Redesigning a minibinder against an acyl-CoA thioester hydrolase

The target is an acyl-CoA thioester hydrolase from Halohasta, possibly one domain of the full protein. Enzymes of this family split acyl-CoA into a free acid and coenzyme A.

Target sequence: MRLVHWLESSNTSVALGEESTVPSVHMDGTQRTSMDVDHPVTIPVPVRFRDLDPLGHVNNAVHASYIEEARVAYFKRVLDIDLDTVGTVVASLSIDYRQPIELGDELVVEIRVPKIGTTSLTTEYELRADGDVVATATVVQVLYDYEEDEPTPIPDDWRSTIERFEDHDTE

The binder is a minibinder, a small protein of 66 residues.

Starting design: SDYYDVLPVMDAILRRELPAGPPHAVVDFLLDPRAGKLHVTLTIEQDGEERVARYEYPLEDVRVRQ

Co-folded model of the target and the binder:
């Protein structure tokens, strides 16, 4: 089993040092039809009645699905990649629950990529309900070749694209 | 082909152990392939007291067969 190797290779980080808040359009030889993506990536997530526990709060198990939707959106908007076409393993997931989420809340999920390892991506999340931070999360995912049972390197074009996108972050 | 998905195990644990929102909680899931385990830590603050619960599951439990 080669799964153990990806844990040891995840120490690499991405340095983010850009001052500018002005979005830019980048054309790098890939066919991307929606290059004017605001930083950071945020998505609205509908709170559904079926998400609620008997007390009228979103069940704590549901937050992971909101987080996953934000990750799907990041891959599509920033990389133009359908996440379901990529072999990955979620190596770790941490959720900090701060306040309950209720029906009728305007839930928004923000996602950033503060770190890119050799084979891993670290994603960080803020969940806001009506502007208040109700939860935060961190996910480490590893690109994985399930046929060879081993991690695969983050492609250079993914790394470059994510680094440029995240460098628009304000300091 | 087979793959790993922690979400069904995580969903089951959270619905059982943390179904309603306490004032503050932290949930950590970590795959430990060296030990062949999934580690889960729940840190729950309630009434000024902190409780920590730890669970371990074999990686086989998060393996999805196709």
């Amino acid at each position: 089993m080669r799964l153990v190797h990806w844990l040891e290779s995840s120490n690499t980080s991405v340095a983010l040092g850009e001052e500018s808040t002005v979005p830019s359009v980048h054309m790098d030889g890939t066919q991307r039809t929606s290059m004017d993506v605001d930083h950071p990536v945020t998505i609205p997530v509908p709170v559904r009645f079926r998400d609620l526990d008997p007390l009228g709060h979103v069940n704590n198990a549901v937050h992971a699905s909101y987080i996953e939707e934000a990750r799907v959106a990041y891959f599509k908007r920033v990389l133009d990649i359908d996440l379901d076409t990529v072999g990955t393993v979620v190596a770790s997931l941490s959720i900090d629950y701060r306040q309950p989420i209720e029906l009728g809340d305007e839930l928004v999920v923000e996602i950033r990529v503060p770190k890119i390892g050799t084979t891993s991506l670290t994603t960080e999340y803020e969940l806001r309900a009506d502007g208040d931070v109700v939860a935060t999360a961190t996910v480490v995912q590893v690109l994985y070749d399930y046929e060879e049972d081993e991690p695969t390197p983050i492609p250079d074009d993914w790394r470059s694209t994510i680094e440029r996108f995240e460098d628009h972050d304000t300091e | 082909s087979d793959y790993y998905d922690v979400l069904p195990v995580m969903d089951a644990i959270l619905r059982r152990e943390l179904p309603a929102g306490p004032p503050h909680a932290v949930v950590d899931f970590l795959l430990d392939p060296r030990a062949g385990k999934l580690h889960v830590t729940l840190t729950i603050e309630q009434d000024g007291e902190e409780r920590v619960a730890r669970y371990e599951y074999p990686l086989e439990d998060v393996r999805v067969r196709q």

The structures described here are computed, and so is every verdict on binding; nothing has been measured.

In the starting model, the binder uses three regions. Near its beginning, loop residues Tyr3 and Tyr4 lie against the target's Tyr146. Next, a helix places Met10, Leu14 and Arg15 over a target helix around Ala61 and Ala64, with Met10 also reaching Leu93. Finally, a binder strand runs beside the target strand from Ala91 to Tyr97, and the two are joined by backbone hydrogen bonds: Ala25 with Tyr97, Val27 with Ile95, Phe29 with Leu93 and Leu31 with Ala91. Between helix and strand, the backbones of Leu18 and Pro19 hydrogen-bond to the target's Asn60 and Asn59. Each variant below is compared with the current lead, which at first is this design.

The first substitution is V26K, in the binder strand. Val26 rests against the target's Asp96. The variant ranks about level with the starting design, which stays the lead. Lys26 still lies against Asp96, and a positive side chain beside a negative one is a plausible reason the swap is tolerated, though it brings no visible gain.

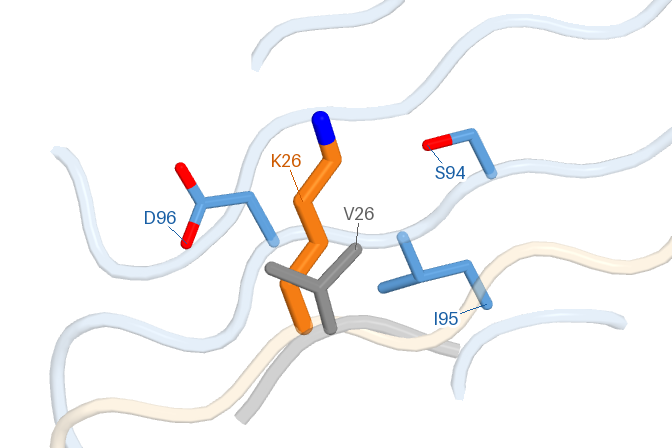
V26K in close-up, with the old side chain gray, the new one orange and the target's Ser94, Ile95 and Asp96 blue. These views use one predicted model apiece and draw its polar contacts as dashes; a bond that most other predictions lack is treated as absent in the text.

One position earlier in the strand, A25Y replaces a very small side chain with a large aromatic one. Ala25 pairs with Tyr97 through its backbone and also touches that residue. The variant ranks far worse and is dropped. Tyr25 keeps the pairing and adds a hydrogen bond to Asn60, but the whole pose shifts: Met10 loses Ala64 and Leu93, and Tyr3 loses Tyr146. The added bulk probably disturbs the fit by more than the new bond repays.

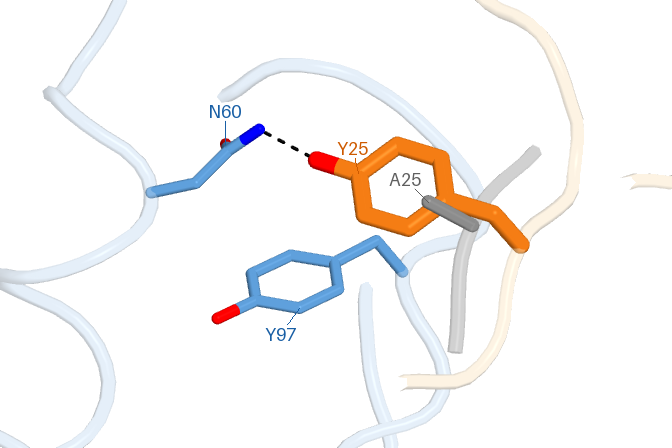
A25Y in close-up, with the target's Asn60 and Tyr97.

P19G is in the loop between helix and strand, where the backbone of Pro19 hydrogen-bonds to Asn59. Predicted affinity falls, and the lead is unchanged. Gly19 loses that hydrogen bond and makes only light contact with Asn59 and Asn60. With no side chain, glycine likely has too little surface to hold this spot.

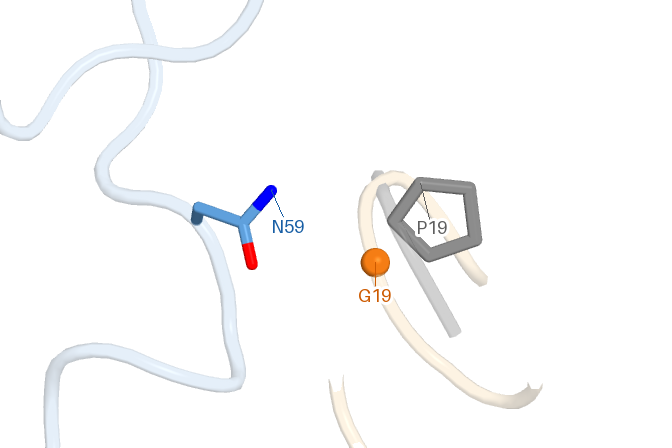
P19G in close-up, with the target's Asn59.

P33I is at the far end of the strand, where Pro33 sits against the target's Leu3. This variant ranks better and becomes the current lead, so Ile33 is carried forward. Oddly, Ile33 itself gives up Leu3 and only grazes Val89. The fuller contacts appear elsewhere: Leu7 reaches Ala64, Val27 now meets Ile95, and Phe29 meets Leu93, while Met10 loses Ala64. The gain may come from this better-filled nonpolar surface, since the contacts at position 33 do not explain it.

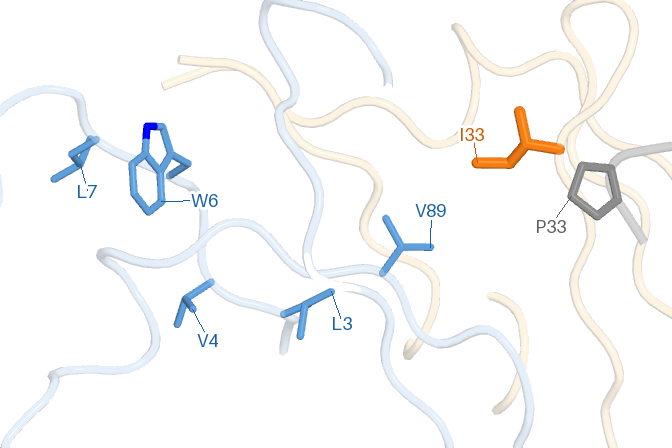
P33I in close-up, with the target's Leu3, Val4, Trp6, Leu7 and Val89.

L30R swaps a nonpolar strand residue for a charged one. Leu30 has only slight contact with Ala91 and Ser92. Predicted affinity is essentially unchanged, and the lead stands. Arg30 adds a light touch on His5, and the pose shifts somewhat. A side chain with so little contact to lose probably has little influence here.

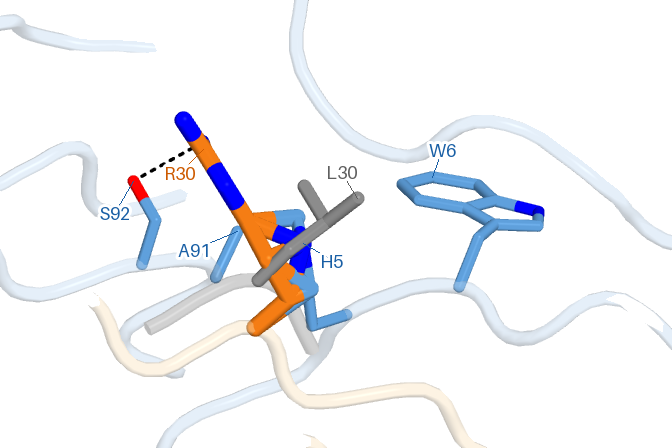
L30R in close-up, with the target's His5, Trp6, Ala91 and Ser92.

D2A removes a negative charge near the start of the binder, where Asp2 lightly brushes Tyr146. The variant and the lead rank about the same, so the lead is kept. Ala2 brushes Tyr146 just as lightly, although the pose shifts. Neither side chain seems to be doing much at the interface.

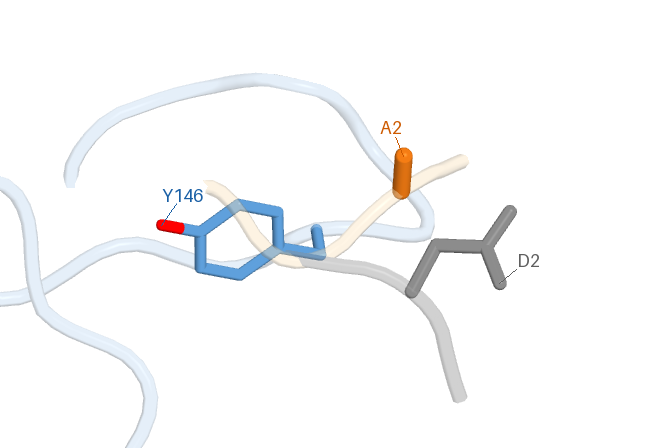
D2A in close-up, with the target's Tyr146.

V27M is in the middle of the binder strand. Val27 pairs with Ile95 through its backbone, and its side chain lies against Ile95 and Tyr97. The modelled interaction is neither clearly stronger nor clearly weaker, and Val27 stays. The contacts do change: the pose shifts, Met27 pairs with Leu93 instead, Leu7 loses Ala64, and His24 loses Arg98, while Tyr4 gains Tyr144. Why these changes balance out is not clear from the contacts.

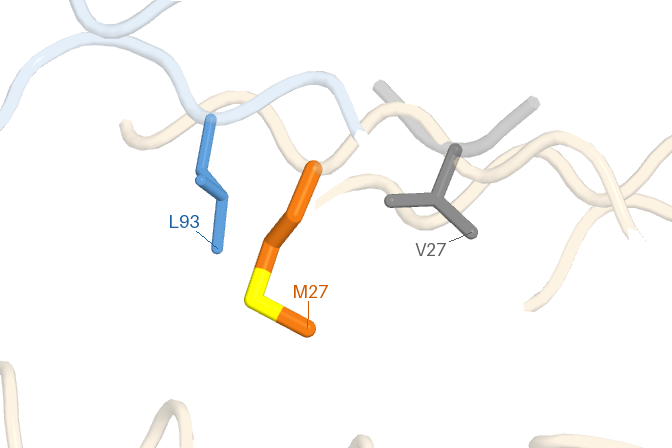
V27M in close-up, with the old binder laid onto the new pose and the target's Leu93 shown.

V27I tries a gentler change at the same position, adding a single carbon to the valine that touches Ile95 and Tyr97. The variant ranks far worse, and the lead keeps Val27. Ile27 retains the backbone pairing and both side-chain contacts, yet the pose shifts and Leu18 loses its backbone hydrogen bond to Asn60. That loss may contribute, but size alone is a poor explanation, because the longer methionine is tolerated.

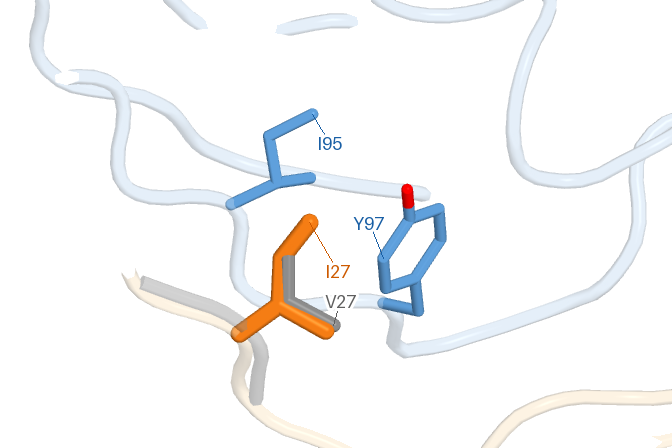
V27I in close-up, with the target's Ile95 and Tyr97.

R15Y returns to the helix, replacing a positive side chain with an aromatic one. In the current lead, Arg15 lies against Ala61. Predicted affinity falls sharply, and Arg15 is retained. The model does not settle on a trustworthy placement for this variant, so there are no new contacts to interpret. Arginine's charge may matter here, but nothing in the model can confirm it.

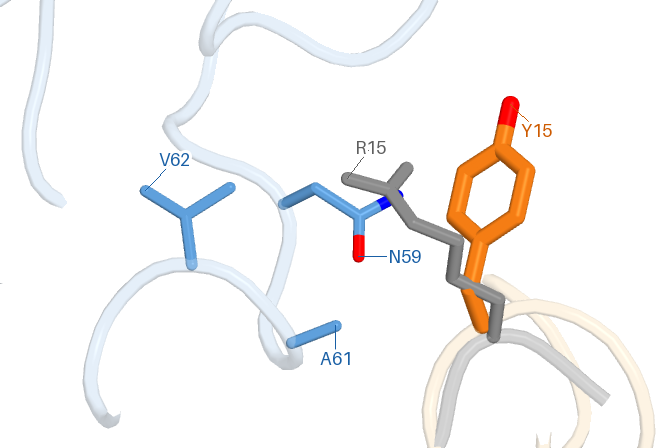
R15Y in close-up, with the variant laid onto the earlier design's pose and the target's Asn59, Ala61 and Val62 shown.

D11Q is on the same helix, where Asp11 touches Ala61. The variant ranks better and becomes the new lead, now carrying both Ile33 and Gln11. The side chain of Gln11 hydrogen-bonds to the backbone of Ala61 and to Ser65, while keeping its contact with Ala61. Elsewhere, Pro23 comes to rest on Tyr97. Glutamine is longer than aspartate and uncharged, which probably lets it reach and satisfy these polar partners.

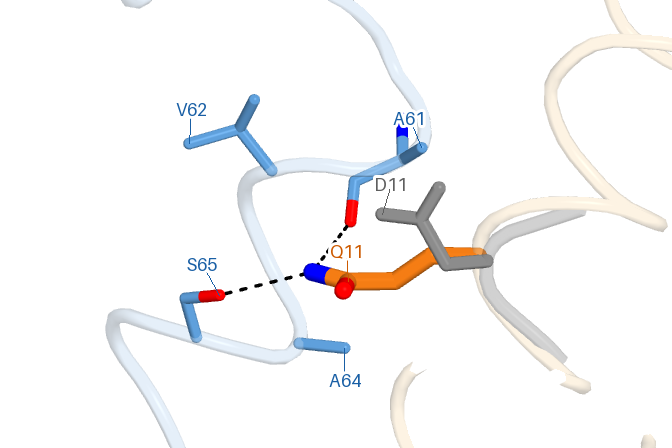
D11Q in close-up, with the target's Ala61, Val62, Ala64 and Ser65.

A25I revisits position 25 with a branched nonpolar side chain. In the current lead, Ala25 contributes its backbone pairing with Tyr97. The variant ranks far worse, and Ala25 stays. Ile25 keeps the pairing and covers Tyr97 itself, while Met10 gains Ala64 and Ile33 gains Tyr144. In exchange, Leu18 and Pro23 lose Tyr97, and Val27 loses Ile95. As with the tyrosine tried earlier, extra bulk here seems to push neighboring residues out of place.

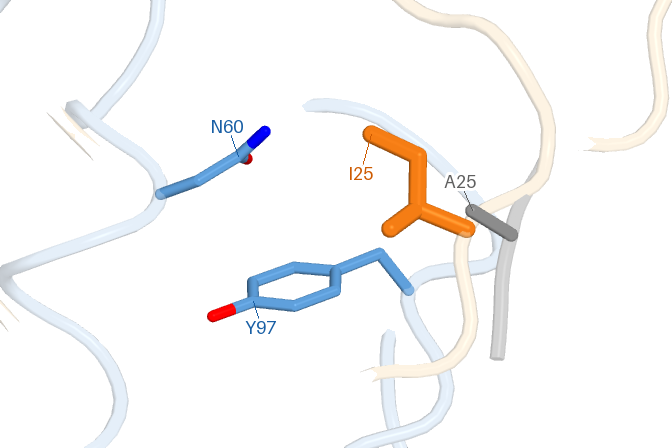
A25I in close-up, with the target's Asn60 and Tyr97.

G21N gives a side chain to a loop glycine that lies lightly near Asp53, Leu55 and Asn60. It makes no real difference to the ranking, and the lead is unchanged. Asn21 has faint contact with His57 and Asn60. Tyr4 gains Tyr144 and Pro23 loses Tyr97. The new polar group finds no hydrogen bond, which may be why it adds nothing.

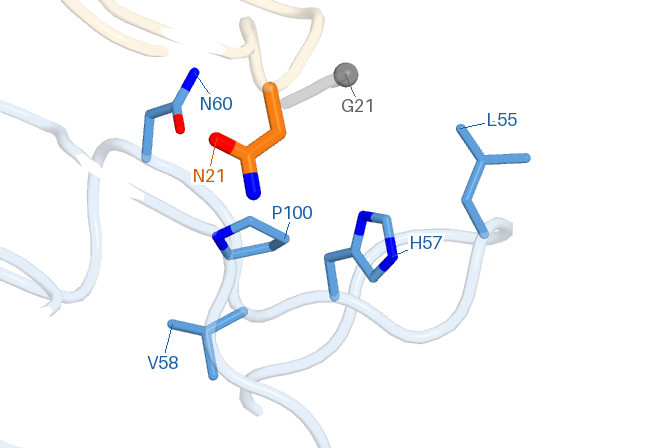
G21N in close-up, with the target's Leu55, His57, Val58, Asn60 and Pro100.

D2R reverses the charge at position 2, where Asp2 only skims Tyr146. Predicted affinity holds level, so Asp2 remains. Arg2 skims Tyr146 in the same way. Farther along, the binder's Asp5 now sits near the target's Glu68, a pairing of like charges, and Pro23 loses Tyr97. Together with the alanine variant, this suggests that position 2 is too loosely engaged for its charge to count.

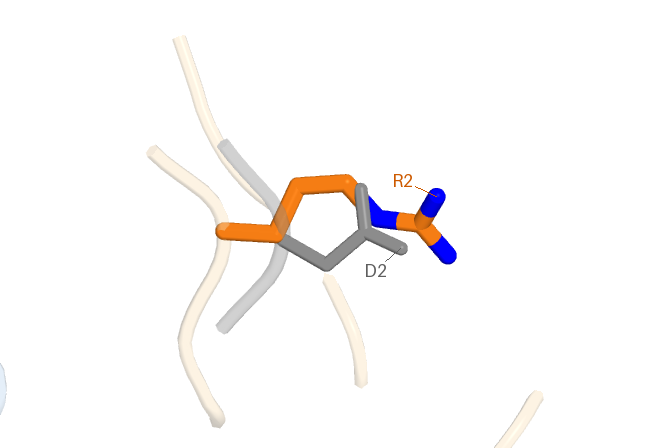
D2R in close-up, with no target residue close enough to be drawn.

A20S makes a small loop residue polar. Ala20 sits against Asp53. The variant ranks on a par with the lead, which is kept. Ser20 has only light contact with Asp53 and Leu55, and Tyr4 gains Tyr144. The two side chains are similar in size, so a small effect is unsurprising.

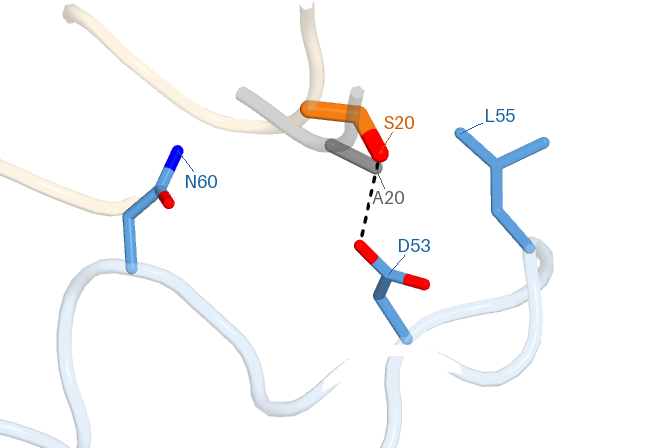
A20S in close-up, with the target's Asp53, Leu55 and Asn60.

A20F goes the other way at the same position, placing a large aromatic ring where Ala20 meets Asp53. Again the modelled interaction is about as strong as before, and Ala20 stays. Phe20 keeps Asp53 and adds Pro54. The loop evidently has room for the ring, but the extra nonpolar contact brings no predicted benefit.

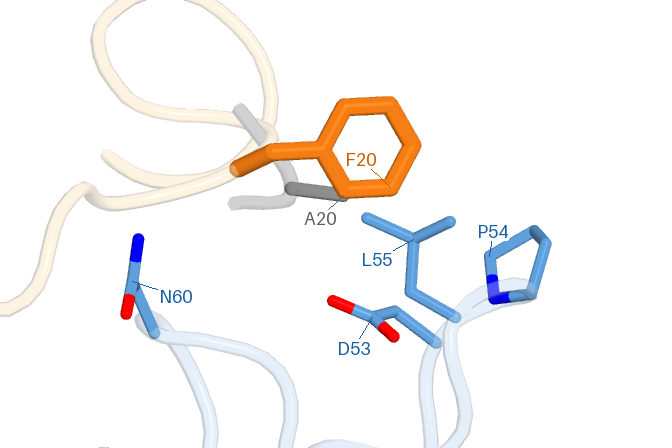
A20F in close-up, with the target's Asp53, Pro54, Leu55 and Asn60.

D32S removes a negative charge near the end of the strand. Asp32 has no lasting contact with the target. The ranking barely moves, and the lead stands. Ser32 has no lasting contact either, though Pro23 loses Tyr97. With nothing held before or after, position 32 probably has little direct say in binding.

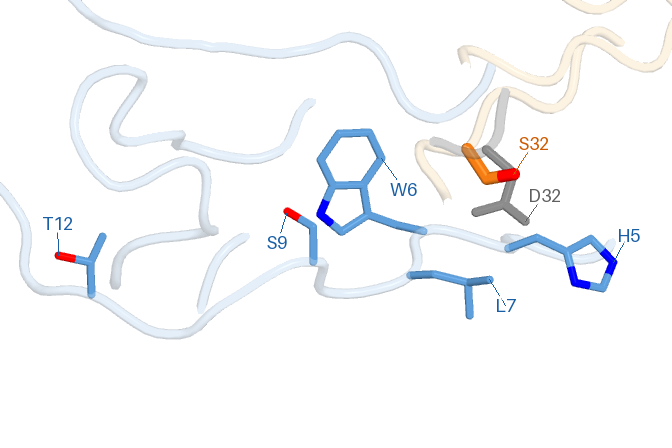
D32S in close-up, with the target's His5, Trp6, Leu7, Ser9 and Thr12.

D28P is in the strand, where Asp28 hydrogen-bonds to Ser94. The variant ranks far worse and is not adopted. Pro28 touches Leu93 and Ser94 only lightly, and the hydrogen bond is gone. Pro23 also loses Tyr97, and Val27 loses Ile95. Proline's nonpolar side chain cannot replace aspartate's polar contact, which likely accounts for part of the drop.

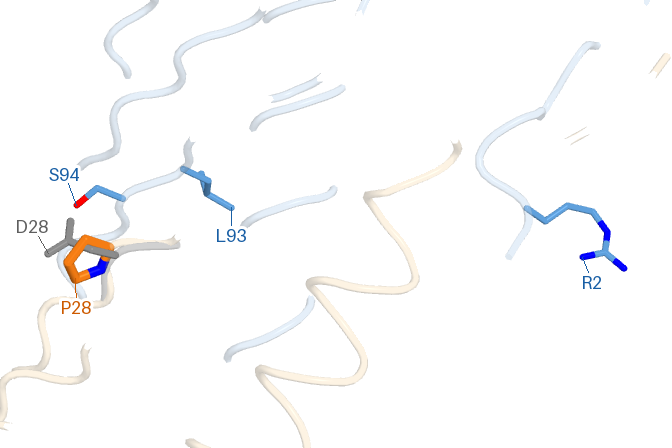
D28P in close-up, with the target's Arg2, Leu93 and Ser94.

L31W enlarges a nonpolar residue near the strand's end. Leu31 pairs with Ala91 through its backbone and rests against it. Predicted affinity drops steeply, and Leu31 is kept. Trp31 spreads across Val90, Ala91, Ser92 and Leu93, but the backbone pairing disappears and the pose shifts. The larger ring system probably gains its surface at the expense of the strand's alignment.

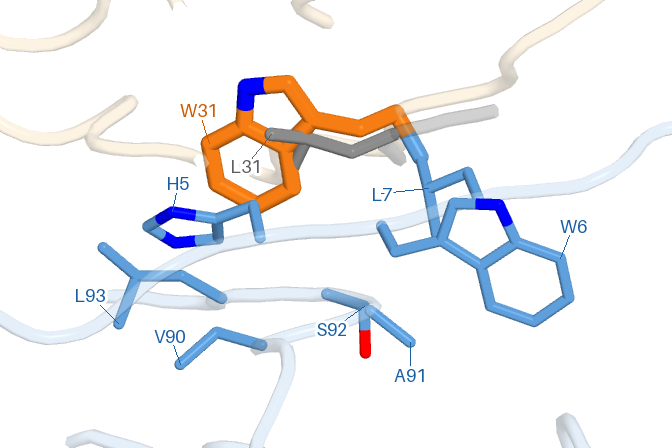
L31W in close-up, with the target's His5, Trp6, Leu7, Val90, Ala91, Ser92 and Leu93.

The overall best is therefore the starting design with two substitutions, P33I and D11Q. It ranks far better than the start, and its modelled interface is confident.

Final design: SDYYDVLPVMQAILRRELPAGPPHAVVDFLLDIRAGKLHVTLTIEQDGEERVARYEYPLEDVRVRQ

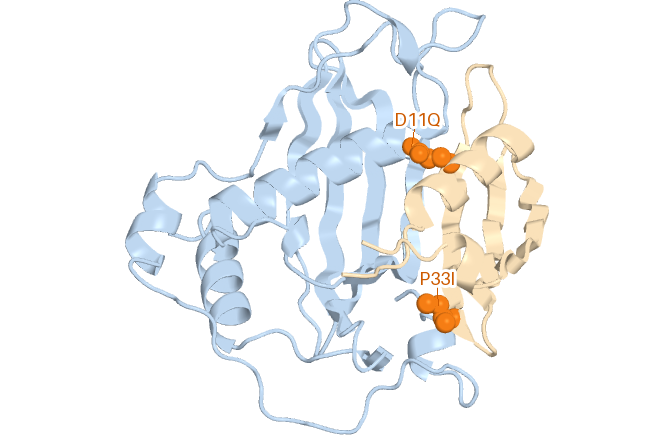
The whole final complex, with the target pale blue, the binder pale orange and the side chains that differ from the start shown as orange spheres.

What does this target want from a binder? Above all, the predictions favor a strand that lies cleanly along target residues 91 to 97. Position 25 wants to stay small, since both larger side chains tried there rank far worse. Position 27 suits valine: methionine is tolerated, isoleucine is not, and the contacts do not fully say why. Position 28 favors a polar side chain that can bond to Ser94, and proline is best avoided. Position 31 favors leucine over the much bulkier tryptophan. At position 33, isoleucine is preferred to proline, for reasons that remain uncertain.

On the helix, position 11 favors an uncharged polar side chain long enough to hydrogen-bond with Ala61 and Ser65. Position 15 favors arginine over tyrosine, though the cause is unresolved. Met10 and Leu14 supply nonpolar contact with Leu93 and Ala61, but neither has been varied. In the loop, proline at position 19 is favored over glycine, and its backbone hydrogen-bonds to the target's asparagines, Asn60 in the final model.

Positions 2, 20, 21, 26, 30 and 32 tolerate the changes tried, so they offer freedom to adjust other properties. A last lesson concerns reading contacts. Pro23 loses Tyr97 in several variants that rank level with the lead, and A25Y and L31W gain contacts yet rank far worse. The predictions favor preserving the strand pairing and overall fit over simply adding more contact.